Side-chain replacements in a minibinder against RcsC

The binder covered a patch of the bacterial sensor histidine kinase RcsC made up of one helix face, the start of another helix and the neighbouring loops. All structures and outcomes described here were computed, and none was tested in the laboratory.

Target sequence: MRLRVVVVDDDELIRSLTSSALESRGYEVIACSEPLFCPVYLDRKCPCPQNQLCCDVIITDINMPNMTGLEFIENQRKNGCKVPYMAIMSGSWTDAELEQAKSLGCHVFRKPLSIDVFDEWLDECEKSIDPNRKLSDFPYKNQQD

Starting binder, 63 residues: MSRSEERRETIAKLERKLRKLLRELVDHIRESPDPDSPDYKAKLKMLIDLIEYFARKLEEEMQ

Predicted complex (target, then binder):
Amino acid sequence: MRLRVVVVDDDELIRSLTSSALESRGYEVIACSEPLFCPVYLDRKCPCPQNQLCCDVIITDINMPNMTGLEFIENQRKNGCKVPYMAIMSGSWTDAELEQAKSLGCHVFRKPLSIDVFDEWLDECEKSIDPNRKLSDFPYKNQQD
Amino acid sequence: MSRSEERRETIAKLERKLRKLLRELVDHIRESPDPDSPDYKAKLKMLIDLIEYFARKLEEEMQ
Repeated sequence: MRLRVVVVDDDELIRSLTSSALESRGYEVIACSEPLFCPVYLDRKCPCPQNQLCCDVIITDINMPNMTGLEFIENQRKNGCKVPYMAIMSGSWTDAELEQAKSLGCHVFRKPLSIDVFDEWLDECEKSIDPNRKLSDFPYKNQQD
Repeated sequence: MSRSEERRETIAKLERKLRKLLRELVDHIRESPDPDSPDYKAKLKMLIDLIEYFARKLEEEMQ
């Protein structure tokens, strides 16, 4: 099944390696160095219809300049983002960070990323996502008639 | 597309991924400012894991 995945990580190597793992599954990968430059970033209420999402999965690093992965996901939830699966990667997790990720409905990964653990989670995402769903263009790139 | 054409395309993609990963591994080793840092070690392990993963997939496709 072909998912559309957004990857956000300011580290060029980690961004590339995560994208390579996702591309090996046949996924469409959109990789961004910062949340604010990401096409799915919401600066207002999400315009996407429920059955026509911008993407299936957001995977973000926690530690990024200007906006952390937790702040990014919190922003997306606050603005009504309907992306069904979101995950955050970190080299270490405090109890407070884990509690916040859980309250935001995020999956958590610990670095270094185990490919087998990553694959298991993506298999679960595929089982839950309608294979006939429609994906829209991103809110800010295709809003013209 | 025939099964033989799909298999050849899959093999070619896996080989291209492996070549890229091997280049990235060499670059990471050469360019690291601190080989004892946790960041260096985490990236090295992920590189090694991905190389092993794609090599196993390539071997399976060649069976």

At the start, the binder's first helix lay along target Leu13, Ser16 and Glu23. Its second helix ran from target Asp11 and Pro112, across a nonpolar stretch including Ile14, Leu17, Leu113 and Ile115, to Ser24. Each mutant was made from the best design so far, called the parent, and compared with it.

The first mutant carried L50F, in the second helix, where the leucine had rested against target Leu17, Ala21 and Ile115. It came out ahead in the prediction and became the parent. Phe50 touched the same residues, so the larger ring probably filled this nonpolar site more completely.

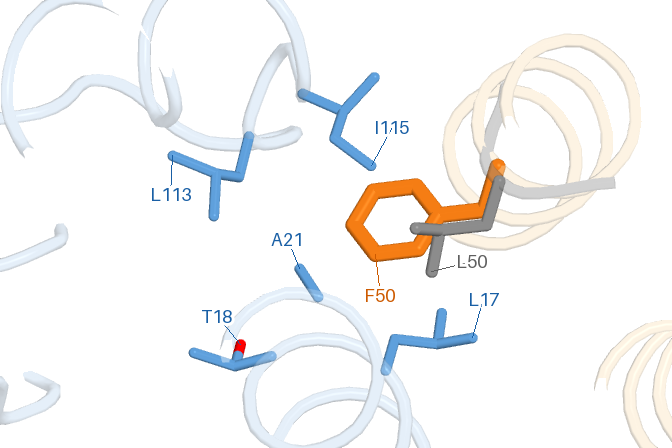
L50F beside target Leu17, Ala21 and Ile115, with the old side chain gray, the new one orange and target residues blue. Only one of the repeated predictions is pictured each time, with dashes for its possible hydrogen bonds; the discussion ignores those that don't recur across predictions.

M46K changed a second-helix methionine that lay against target Leu17 and Leu113. Computed binding went down sharply, and Met46 stayed. The mutant could not be placed on the target with confidence. Lysine is about as long as methionine, but burying its charge among leucines was probably costly.

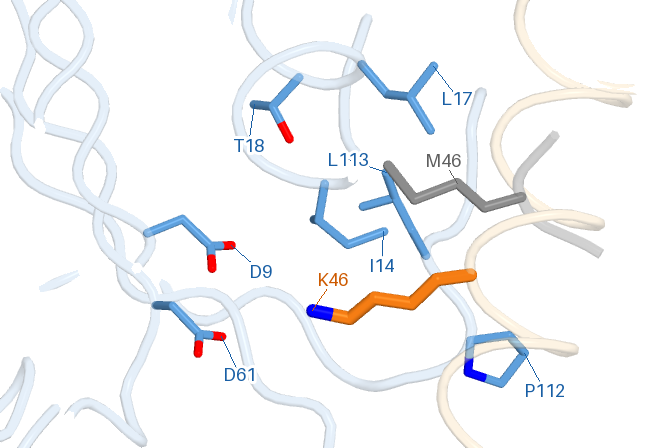
M46K among target Ile14, Leu17, Pro112 and Leu113.

K43I and Y53W were made together in the second helix. Lys43 had formed a salt bridge with target Asp11 and touched Leu13 and Ile14, while Tyr53 had leaned on target Ile115 and hydrogen-bonded to Asp119. The pair was predicted to be very harmful and was dropped. No reliable pose emerged. Losing either polar interaction could have mattered, and this mutant could not separate them.

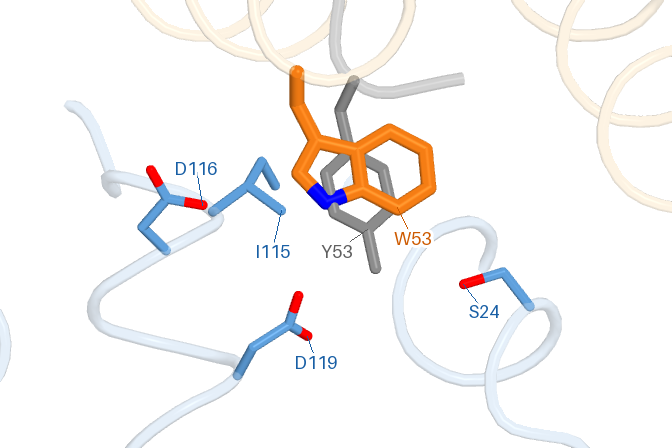
Y53W near target Ile115, Asp116 and Asp119.

The next mutant combined A42F, at an alanine touching target Pro112, with M46W, at the methionine over target Leu17 and Leu113. It came out behind the parent in the prediction, and its position on the target was uncertain. Two large rings one helical turn apart may have crowded the target loop, though neither could be blamed individually.

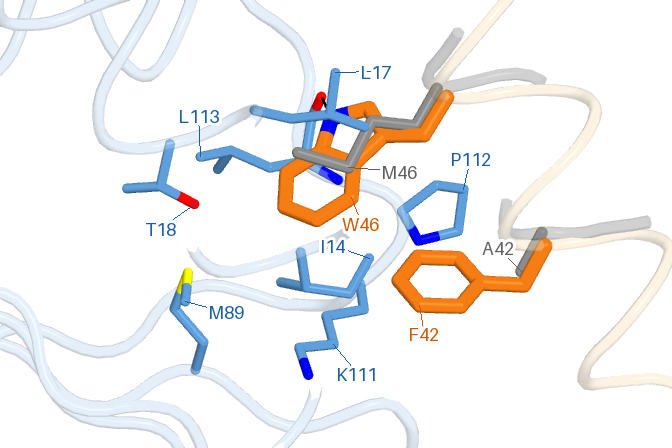
M46W and A42F with target Ile14, Leu17, Lys111, Pro112 and Leu113.

A42R was paired with F50W, changing the alanine beside target Pro112 and the phenylalanine on target Leu17, Ala21 and Ile115. The modelled interface deteriorated severely, leaving no dependable arrangement of the complex, and the parent was kept. Tryptophan may have been too bulky, or arginine unwelcome near the positive charge of target Lys111.

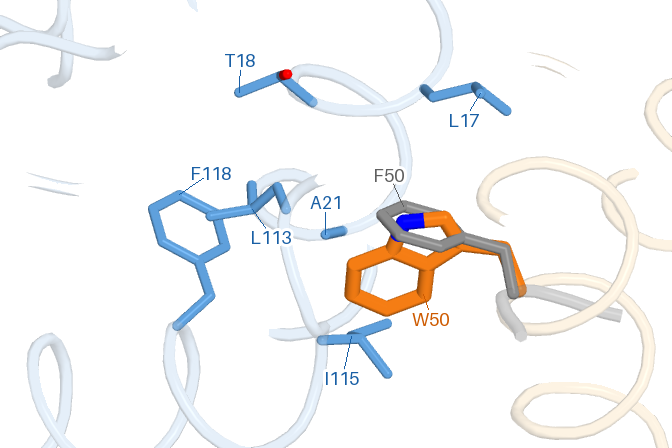
F50W, laid onto the earlier design's pose, with target Leu17, Ala21, Leu113 and Ile115.

K43H replaced the lysine that paired with target Asp11 and lay along Leu13 and Ile14. Computed binding went down, so the lysine remained. His43 kept those neighbours but offered Asp11 a hydrogen bond in place of the salt bridge. Elsewhere, binder Met46 reached target Ile14, and binder Glu24 left target Leu13. A mostly neutral histidine was probably a poorer partner for the aspartate.

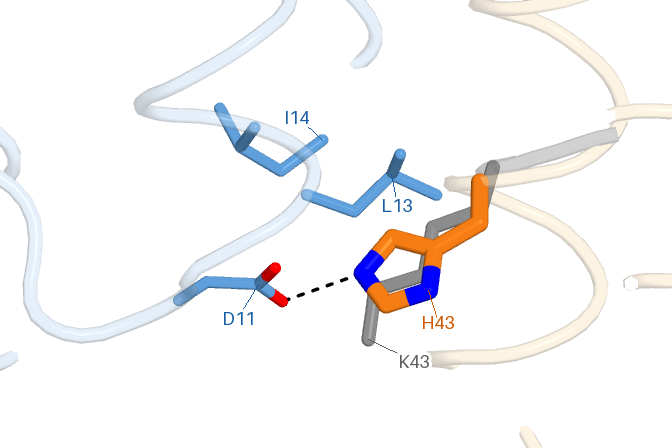
K43H beside target Asp11, Leu13 and Ile14.

A42V and F50Y altered the alanine at target Pro112 and the ring over target Leu17, Ala21 and Ile115. In the prediction this mutant fell behind, and it was set aside. Val42 added a contact with target Lys111, Tyr50 kept the ring's partners, and binder Met46 shifted from target Leu113 to Ile14 and Pro112. A hydroxyl in nonpolar surroundings or the displaced methionine might explain the loss.

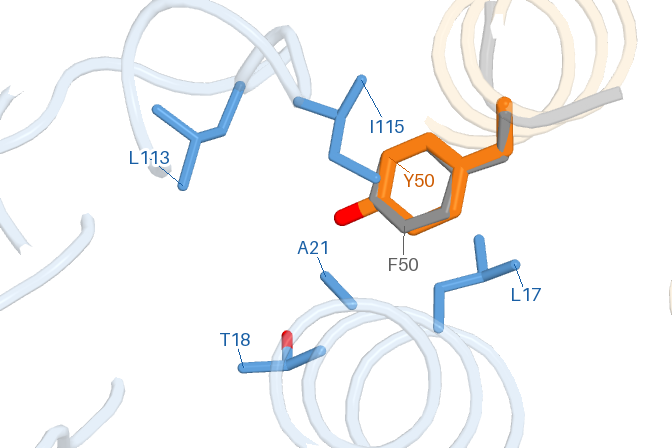
F50Y against target Leu17, Ala21 and Ile115.

L47M came with Y53Q. In the parent, Leu47 touched target Leu13 and Leu17, and Tyr53 met target Ile115 and Asp119. These replacements were predicted to be strongly harmful, and neither was retained. No trustworthy complex was obtained. Both new side chains were more flexible, and glutamine lacked an aromatic face, so packing may have suffered at either site.

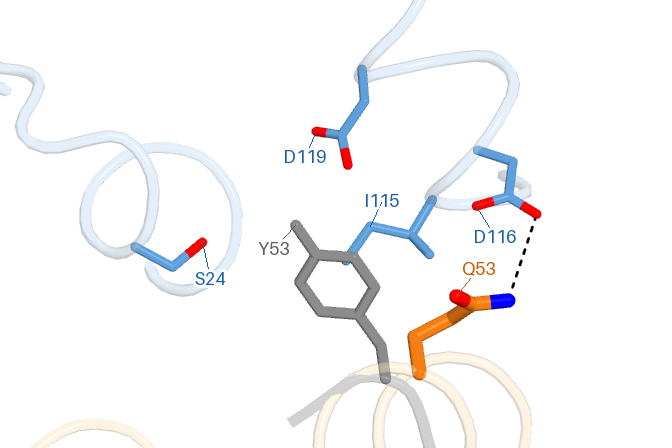
Y53Q near target Ile115, Asp116 and Asp119.

K17Q and K43D changed two salt-bridging lysines, Lys17 in the first helix opposite target Glu23, and Lys43 opposite target Asp11. The modelled interface deteriorated, and the parent stood. Gln17 hydrogen-bonded to target Ser20. Asp43 still touched target Leu13 but lost Ile14, which binder Met46 picked up, and it put a negative charge beside Asp11. That repulsion was a plausible cause, although it was not tested alone.

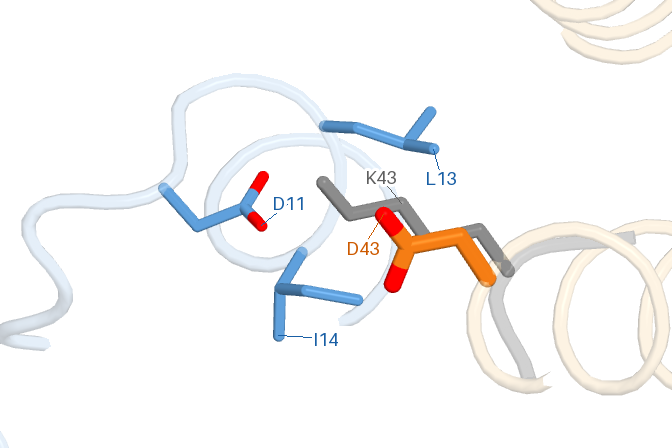
K43D with target Asp11, Leu13 and Ile14.

K17F was combined with Y53W, changing the lysine paired with target Glu23 and the tyrosine that touched target Ile115 and hydrogen-bonded to Asp119. Computed binding went up greatly, and both replacements were carried forward. Phe17 lay across target Ser20, Glu23 and Ser24, while Trp53 touched Ile115 and Asp119 without the hydrogen bond. Binder Lys13 gained packing and a backbone hydrogen bond at target Ser24, binder Lys20 bonded to target Ser20, and binder Phe50 lost target Ala21. Broader aromatic coverage may have outweighed the lost polar interactions, but the credit belonged to the pair.

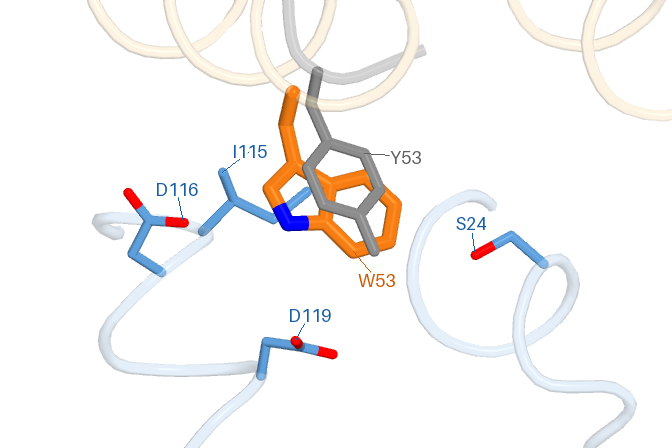
Y53W alongside target Ser24, Ile115, Asp116 and Asp119.

K43I was then made alone, at the lysine contacting target Asp11, Leu13 and Ile14. The mutant came out far behind in the prediction and was discarded. It had no well-defined pose. Isoleucine could offer nonpolar surface but no partner for Asp11, which suggested that this replacement had also been the main problem when it was paired with Y53W.

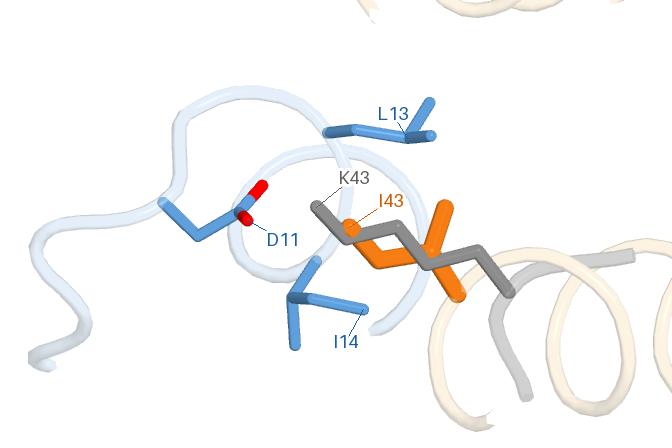
K43I next to target Asp11, Leu13 and Ile14.

F50L restored the starting leucine where the phenylalanine now touched target Leu17 and Ile115. The reversal was predicted to be very harmful, so Phe50 stayed. The binder no longer settled convincingly on the target. This supported the idea that the ring filled the site better, and the larger effect hinted that the altered binder depended on it more.

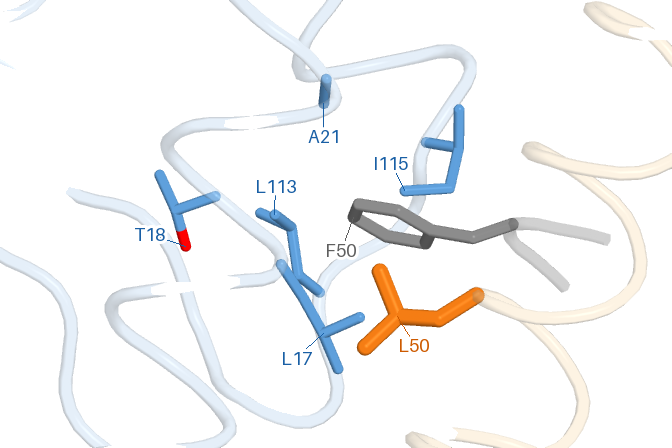
F50L among target Leu17, Ala21, Leu113 and Ile115.

K20S and H28E both lay in the first helix, where Lys20 had hydrogen-bonded to target Ser16 and Ser20, and His28 had touched target Leu13. Computed binding fell steeply, and the parent was unchanged. The mutant's placement was unreliable. Serine was perhaps too short to reach the target hydroxyls, and glutamate may have suited the leucine poorly.

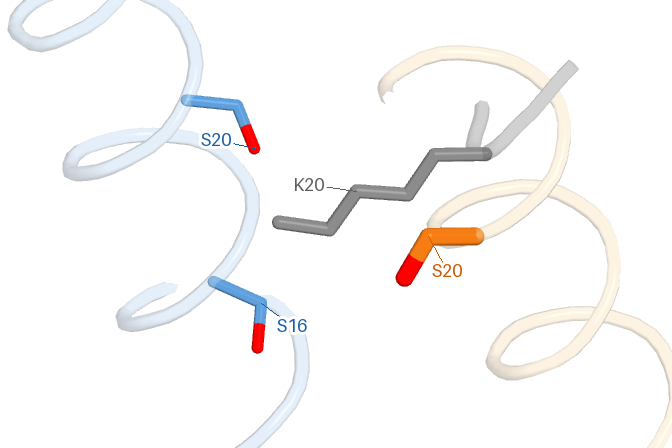
K20S opposite target Ser16 and Ser20.

E24D shortened a first-helix glutamate that touched target Leu13 and hydrogen-bonded to Ser16. It was predicted to be harmless but brought no gain, so Glu24 was kept. Asp24 still met Leu13 without bonding to Ser16, and binder Lys20 lost its bond to target Ser20. Those hydrogen bonds apparently contributed little, perhaps because water could replace them.

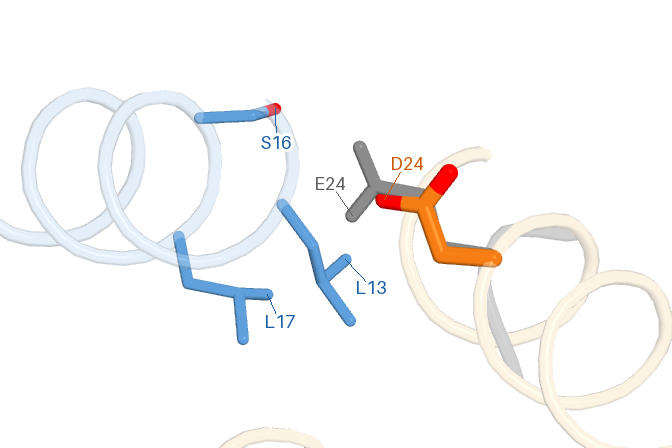
E24D beside target Leu13, Ser16 and Leu17.

F54L replaced a second-helix ring that rested on target Ser24. The modelled interface deteriorated badly, and the replacement was dropped. Leu54 made no lasting contact with the target. The first helix also changed its contacts: Phe17 traded target Glu23 for Ala21, Lys20 pressed against target Ser20, and Lys13 and Glu24 lost their hydrogen bonds to the target. The ring may therefore have helped to seat both helices.

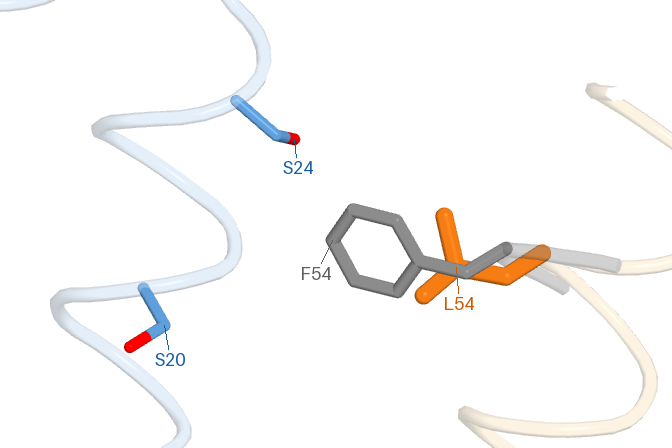
F54L near target Ser20 and Ser24.

A42M and K45E changed two second-helix residues that both touched target Pro112. Together they were predicted to be helpful, and the mutant became the parent. Met42 reached target Ile14 and Lys111 as well as Pro112, while Glu45 stayed on the proline. Binder Phe50 gained target Leu113, and binder Lys13 lost its packing against target Ser24. Flexible methionine may have filled space beside the loop, and glutamate may have suited the charge of Lys111, though no salt bridge appeared and neither was tried alone.

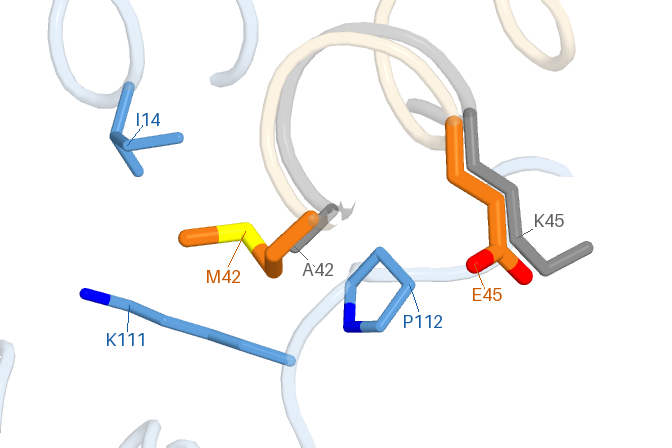
A42M and K45E with target Ile14, Lys111 and Pro112.

L14W replaced a first-helix leucine that had no consistent contact with the target. Computed binding went up, and the replacement was kept. Trp14 reached target Ser24, already touched by binder Phe17 and Phe54, so the larger side chain probably extended the aromatic cover over that end of the target helix.

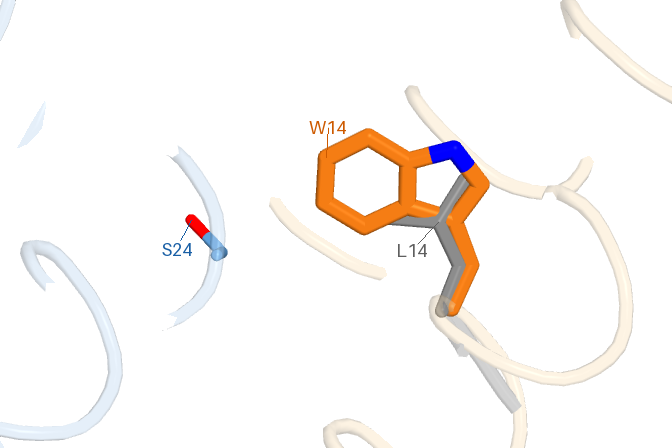
L14W beside target Ser24.

H28M and M46F changed the histidine on target Leu13 and the methionine now lying among target Ile14, Leu17 and Leu113. This mutant came out far behind in the prediction and was not adopted. No credible pose was found. A rigid ring may have fitted poorly where methionine could bend, in line with the earlier mutant containing M46W, but both aromatic replacements had come with a second change.

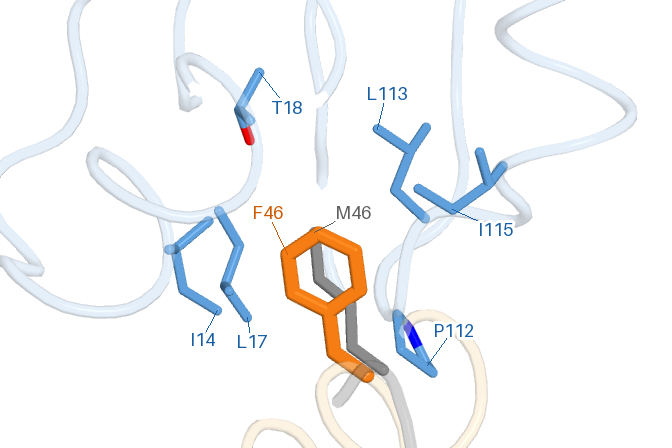
M46F among target Ile14, Leu17, Pro112 and Leu113.

The best design overall carried L14W, K17F, A42M, K45E, L50F and Y53W. It came out far ahead of the starting binder in the prediction, with a confidently modelled interface.

Final binder: MSRSEERRETIAKWERFLRKLLRELVDHIRESPDPDSPDYKMKLEMLIDFIEWFARKLEEEMQ

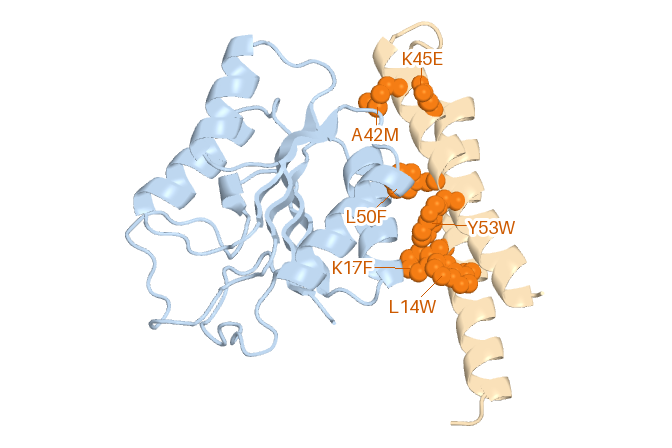
The whole final complex, with the target pale blue, the binder pale orange and side chains that differ from the start as orange spheres.

The predictions favored a closely fitted nonpolar core, with binder Met46, Leu47 and Phe50 gathered around target Leu17. Phenylalanine was preferred to leucine at position 50 in both directions of exchange, and every mutant that replaced Met46 fell behind. Around target Ser24 they favored aromatic side chains, with single replacements supporting binder Trp14 and Phe54. Binder Phe17 with Trp53, and Met42 with Glu45, were supported only as pairs.

Among polar contacts, the clearest predicted preference was for lysine at binder position 43, its charge facing target Asp11 and its carbon chain lying along Leu13 and Ile14. Binder position 24 accepted either acidic residue, while Lys20 and His28 seemed worth keeping, though neither was changed alone. In the final model, binder Trp53 hydrogen-bonded to target Asp116, binder Arg56 formed a salt bridge with that aspartate, and binder Asp49 bonded to the backbone of target Ile115, but the value of these bonds was not tested.

The predictions argued against a positive charge at binder position 46, the loss of lysine at 43, and shrinking the rings at 50 or 54 to leucine. On the weaker evidence of paired replacements, they also disfavored aromatic residues at 46 and tyrosine or tryptophan at 50.